# Side-chain changes in a minibinder for a Rhodospirillales glutathione S-transferase

The starting design is a 65-residue, three-helix minibinder modelled against a glutathione S-transferase from Rhodospirillales, with its first helix supplying most of the interface. All structures and binding outcomes here come from computation, and none has been measured.

Target sequence: MSDLTIYGTYASRATRNIWMALELGIDYSLESVDTRKGEQKGDDYLAVNPNARVPALRDGDLVLWESLAINLYLAKKYGGELAPLSLEDEARAIQWSMWALTEAESHCVVIIQNLMGHAGITDEMLETAHADVARPLKVLEGALQGRDHLLGAEFTVADLNVASVLGTLQRAKYDLGPYPKVAAWLTRCTARPAAKKMAEERAAYLAAQKD

Starting design: RLNIEDMSEEEAKDILELMLEYFFDGDFDDAEESSIEKFMKDFVDKAEDKFGKLDFVEIQKKILS

Folding the sequences together gives this model.
């Protein structure tokens, strides 16, 4: 039961999977794969994830990558309040998870990269990302009308997966004024004890980094 | 749009943590890394001008030295 390994760091997308493990109250090991040192490109890690990216998961003999797919697996295996209970709700959780990656994430990445001084982002790329992120934000705003979470009243893996992608906008102080339901929902998701615990561990990790 | 003059001290801390997270997640070439480091240093300098010496910025200075 506690032979679960998450590969990555607290500075990486592995925090999406750490948040999920904390919500489920399950034990896990974090195997450090430091992308700044290029460890994701080494032969040992390529045997775990041939894409040379973090995160990945090992659970016994299973090796799995894609951060949001990992969370869908964990929800199904460990169940609890985060697991969709019907076939239809499982399908909607997958739909939201795929949607987050195909319709939202790339635009968020460009916005964050520009904010952080990344040299490769042009004004045209930023202008396009701002325009393109409006569509998924409007979709999410509409979906949250009359409900607290994506599948209904309860927080599920659908919320965790989508908030883990879109939450970076709120952290970066992106103007969510046009999307008050999205802003309130992100605040609710990130105010959860497990999300706060993950954020505290991330802060401790960053504080411990040496020259 | 990030403007330190519009930020509280807590907001500046949150942004600095996000900058450090981004820096340590990265697989950057030398020019990209240099650009990000310069951007972080500029942000730290502006935050100290506004708020005075802040414990949380000492970690970033150590990393960037």

On helix 1, Ile15, Leu18, Met19 and Tyr22 cover a surface that includes target Met116 and Ala172. Binder Glu21 forms salt bridges with target Arg171 and Arg202, while binder Phe23 and Phe24 lie against target Arg36. Helix 2 follows the target's Gly117–Ala119 loop, and helix 3 touches target Ala207.

Each round changes the binder and is compared with the parent sequence, the best design up to that point.

## Round 1: D14V, F23E, E32F

Together, D14V, F23E and E32F are predicted to be very harmful. The variant has no reliable pose, so only the parent's contacts offer clues. The changes remove a salt bridge to target Lys173, a ring against target Arg36 and a side chain that hydrogen-bonds to target His118. Any of these could matter.

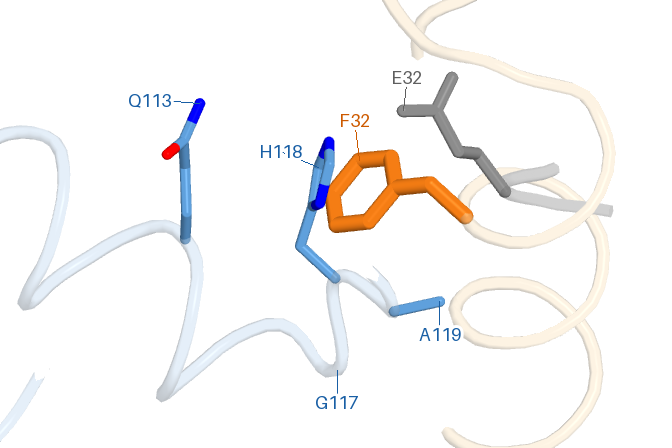
E32F, overlaid on the parent's pose near target Gly117, His118 and Ala119, with the old side chain gray, the new one orange and target residues blue. The close-ups each come from a single predicted structure, whose polar contacts are dashed; the text follows the consensus of the predictions, so the two can differ.

## Round 2: E11R, L20M, F23P, E32N

The combination of E11R, L20M, F23P and E32N gives a large predicted loss. No dependable binding mode emerges. Proline at position 23 may distort helix 1, and binder Arg11 would bring a positive charge beside target Lys173, but neither effect is isolated.

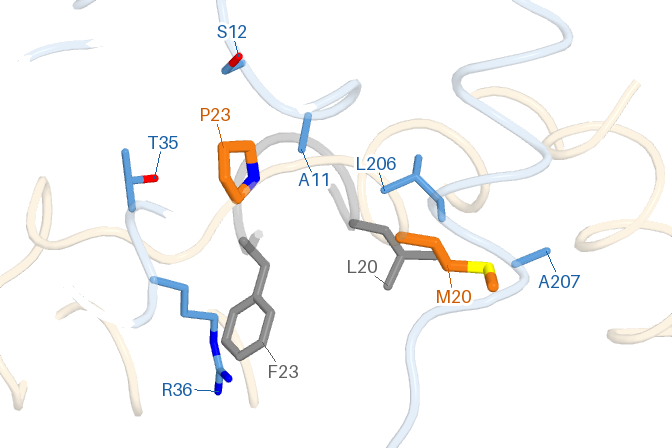
F23P and L20M, overlaid on the parent's pose near target Thr35, Arg36 and Leu206.

## Round 3: D14S, E21R, F23I, F24L

D14S, E21R, F23I and F24L are expected to hurt badly. The variant cannot be placed with confidence. Charge reversal is a plausible cause, since binder Glu21 pairs with target Arg171 and Arg202, which should repel an arginine. Both rings against target Arg36 also disappear, as does the acid paired with target Lys173.

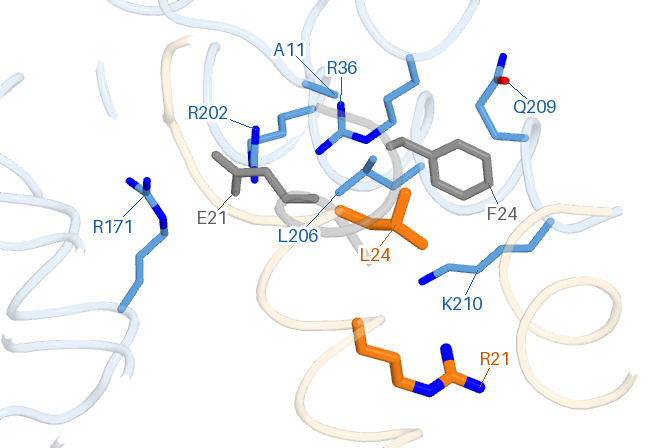
F24L and E21R with target Arg36, Arg171, Arg202 and Gln209.

## Round 4: I63V

I63V is predicted to be harmless, with no clear benefit. Binder Ile63 only grazes target Leu206, Gln209 and Asp211, and valine still brushes Asp211. Such a peripheral side chain probably has little to lose by shortening. The parent sequence stays.

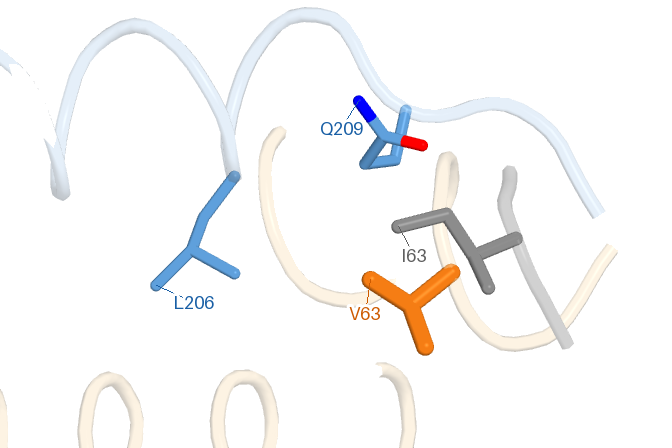
I63V beside target Leu206 and Gln209.

## Round 5: E11G, L20I, E21Y

A predicted loss follows E11G, L20I and E21Y. The pose is uncertain. Tyrosine cannot replace the salt bridges of binder Glu21 to target Arg171 and Arg202, although glycine and the β-branched isoleucine could also contribute by weakening helix 1.

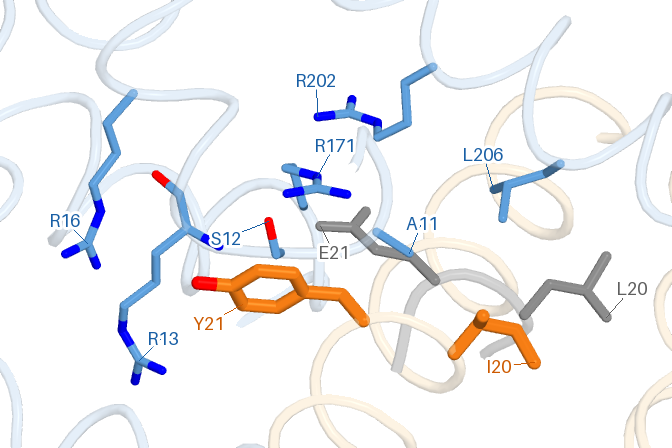
E21Y and L20I with target Ala11, Arg171, Arg202 and Leu206.

## Round 6: F23Y

F23Y is predicted to be helpful. The ring still rests on target Arg36 and now hydrogen-bonds to it as well. Tyrosine probably suits this spot because it offers a flat face to the arginine and an oxygen to its donor groups. Binder Phe56 also gains contact with target Ala203. This variant becomes the parent sequence.

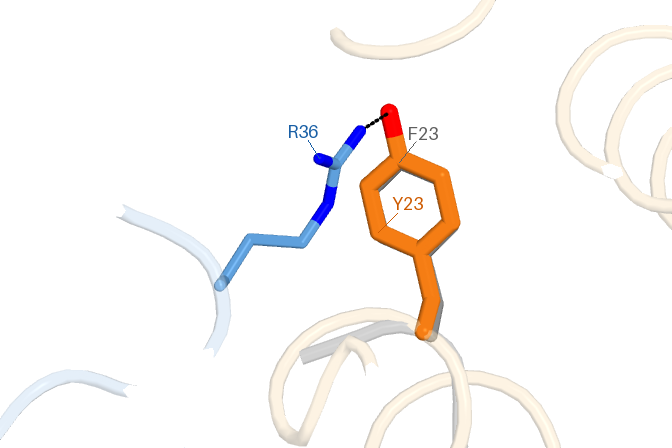
F23Y next to target Arg36.

## Round 7: R1Q, E17D, E32D, I59K

R1Q, E17D, E32D and I59K are jointly expected to hurt. The pose shifts, and the shorter Asp17 touches target Leu206 instead of forming the parent's salt bridge to target Arg202. Binder Asp32 and Lys59 gain hydrogen bonds to the target backbone at Gly120 and Ala207, respectively, while position 1 has no steady contact.

These additions apparently fail to offset the losses, which include binder Asp14 with target Lys173, binder Leu18 with target Met116, and binder Leu20 with target Leu206.

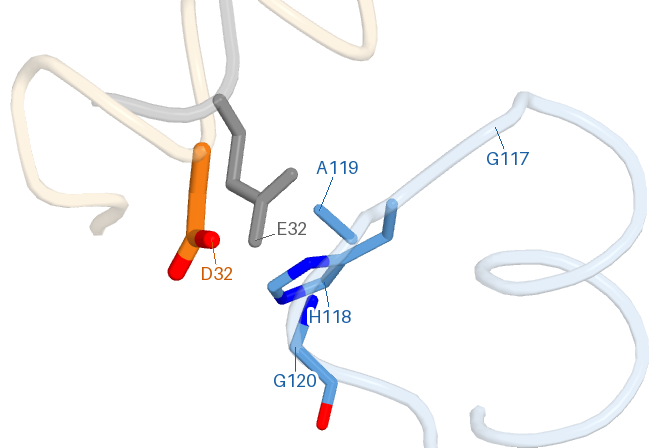
E32D beside the target loop from Gly117 to Gly120.

## Round 8: D25S

D25S brings a predicted gain. Serine keeps the backbone hydrogen bond to target Thr35 but gives up aspartate's further hydrogen bond to it, along with the packing on target Ala11 and Ser12. Contacts also lapse elsewhere, so they do not explain the result. One possibility is that a small neutral group costs less to bury here than a carboxylate. Ser25 joins the parent sequence.

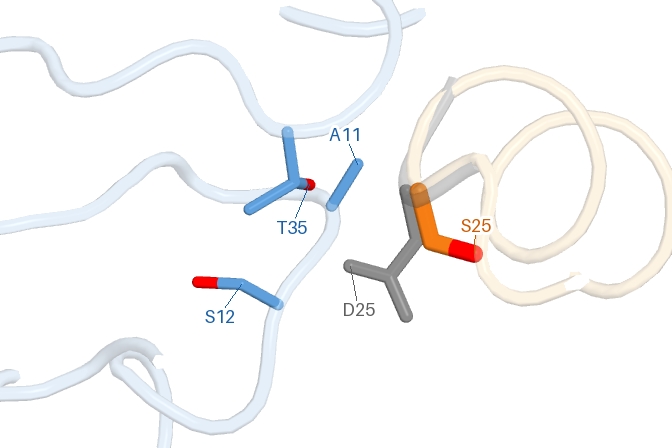
D25S with target Ala11, Ser12 and Thr35.

## Round 9: L2A, L20M, Y22F, E37M

The set L2A, L20M, Y22F and E37M is predicted to be harmful. Binder Met20 and Phe22 keep their predecessors' partners, Ala2 adds a backbone hydrogen bond to target Leu115, and Met37 removes a negative charge near target Asp211.

The cost may lie in helix 2, where binder Glu32 and Ser35 lose hydrogen bonds to the backbone of target Gly120 and Gly117, and binder Phe39 leaves target Leu115. Which change causes this is unresolved.

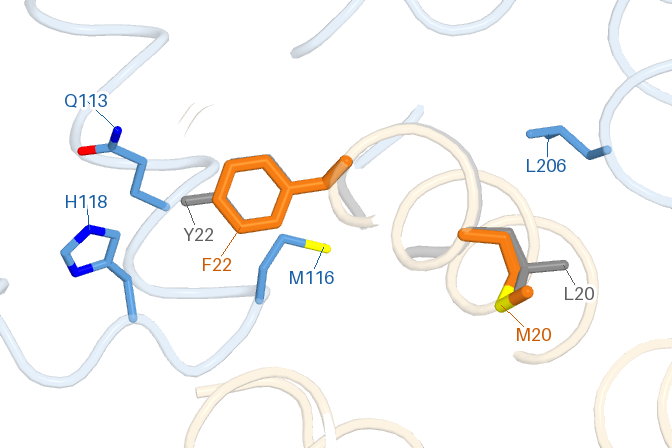
Y22F and L20M with target Gln113, Met116, His118 and Leu206.

## Round 10: I36M, E37K, F39N

I36M, E37K and F39N are expected to help. Binder Lys37 turns a like-charge encounter with target Asp211 into a salt bridge. Binder Asn39 hydrogen-bonds to the backbone of target Leu115 and Met116, where phenylalanine could only pack. Binder Met36, like the isoleucine before it, only skims the target.

Better charge and backbone pairing probably outweigh the hydrogen bonds that binder Glu32 loses, though no single change can be credited. All three enter the parent sequence.

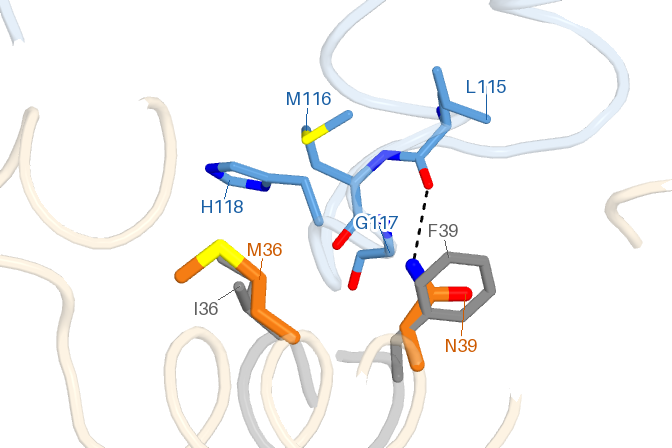
F39N and I36M along target Leu115, Met116, Gly117 and His118.

## Round 11: I15W, E17Y, Y22T, Y23D

I15W, E17Y, Y22T and Y23D produce a severe predicted loss. No trustworthy pose remains. Binder Tyr23, which by now packs and hydrogen-bonds with both target Arg36 and Asp211, becomes an acid that Asp211 may repel. The ring of binder Tyr22 is also removed, and the larger residues at 15 and 17 may crowd the interface.

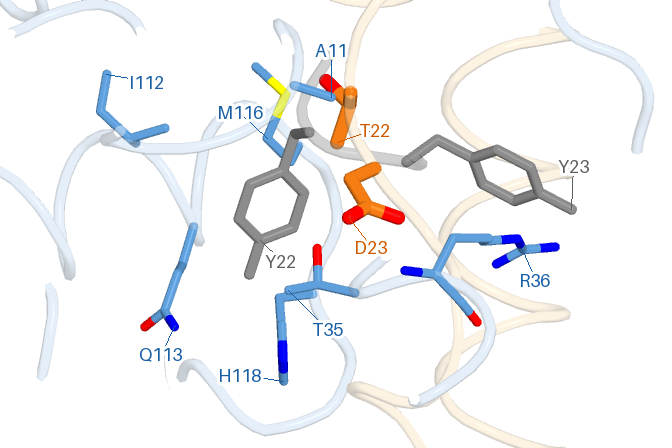
Y23D and Y22T, overlaid on the parent's pose near target Arg36, Gln113 and Met116.

## Round 12: I15E, Y22T, A31W

Combining I15E, Y22T and A31W is predicted to be strongly harmful. The placement is again unreliable. Glutamate puts a charge where binder Ile15 packs on target Ala172 and Lys173, and threonine is probably too short to cover target Gln113 and Met116. Tryptophan adds bulk near target Ala119, with unknown effect.

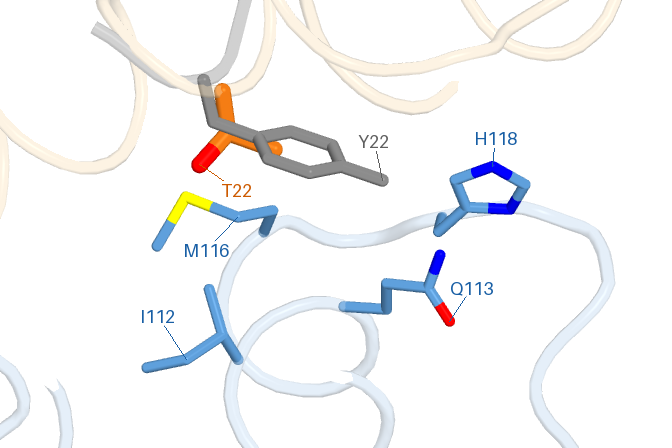
Y22T, overlaid on the parent's pose near target Ile112, Gln113, Met116 and His118.

## Round 13: K61R

K61R is expected to make little difference. Neither side chain holds a steady contact with the target, and the charge is conserved. The parent sequence keeps Lys61.

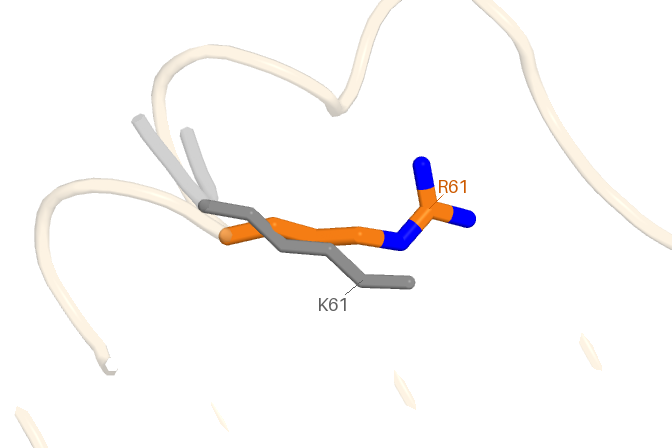
K61R, with no target residue near enough to be drawn.

## Round 14: Y22M

On its own, Y22M is expected to hurt. Methionine keeps contact with target Met116 but trades target Gln113 for Ile112, and binder Asp27 loses a backbone hydrogen bond to target Thr35. Hydrophobicity alone seems insufficient here, and the broad, rigid tyrosine may fit better than a flexible chain.

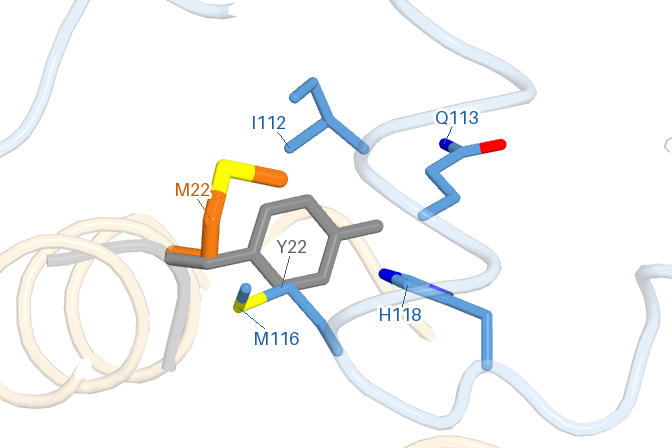
Y22M among target Ile112, Gln113, Met116 and His118.

## Round 15: E17L, A31E, D55E, Q60G

The changes E17L, A31E, D55E and Q60G are predicted to be helpful. Binder Leu17 keeps glutamate's contacts with target Ala203 and Leu206, and probably matches these nonpolar partners better. Binder Glu31 rests on target Ala119, which alanine scarcely reaches, while positions 55 and 60 make no steady contact.

Binder Leu18 and Met19 gain packing on target Leu115, although binder Glu32 loses its hydrogen bond to target His118. The individual contributions cannot be separated, and all four changes are kept.

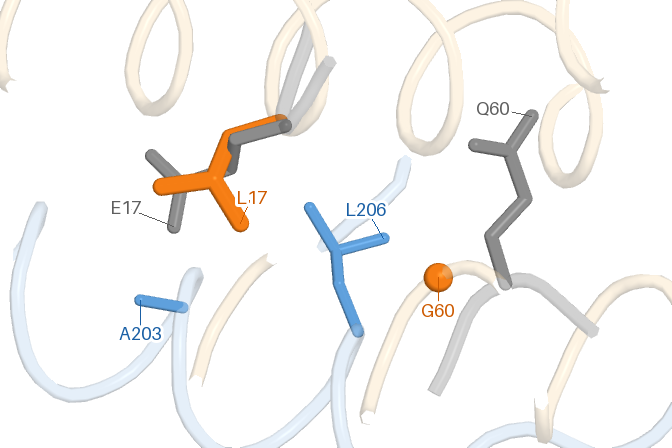
E17L and Q60G, shown with target Ala203 and Leu206.

## The final design

The round 15 variant is the best overall, with a confidently modelled interface and a large predicted gain over the start. It carries E17L, F23Y, D25S, A31E, I36M, E37K, F39N, D55E and Q60G.

Final sequence: RLNIEDMSEEEAKDILLLMLEYYFSGDFDDEEESSMKKNMKDFVDKAEDKFGKLEFVEIGKKILS

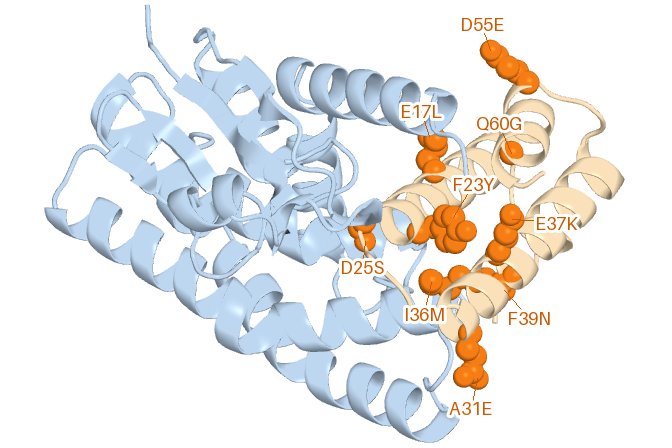
The final complex, with the target pale blue, the binder pale orange and side chains that differ from the start as orange spheres.

## What the target wants from a binder

The predictions favor a first helix with nonpolar side chains at 15 and 17–20, covering target Leu115, Met116, Ala172, Ala203 and Leu206, and an acid at 21 for target Arg171 and Arg202. Single changes support tyrosine over methionine at 22, against target Gln113 and Met116; tyrosine over phenylalanine at 23, against target Arg36; and serine over aspartate at 25, beside target Thr35.

On helix 2, evidence from combined changes favors a positive charge at 37 for target Asp211 and an amide at 39 for the backbone of target Leu115 and Met116. Positions 61 and 63 tolerate the conservative changes tried.

The predictions argue against removing the acid at 21, the ring at 23 or the isoleucine at 15, though these are only ever replaced alongside other changes. They also caution against adding peripheral hydrogen bonds at the expense of the packing and salt bridges along helix 1.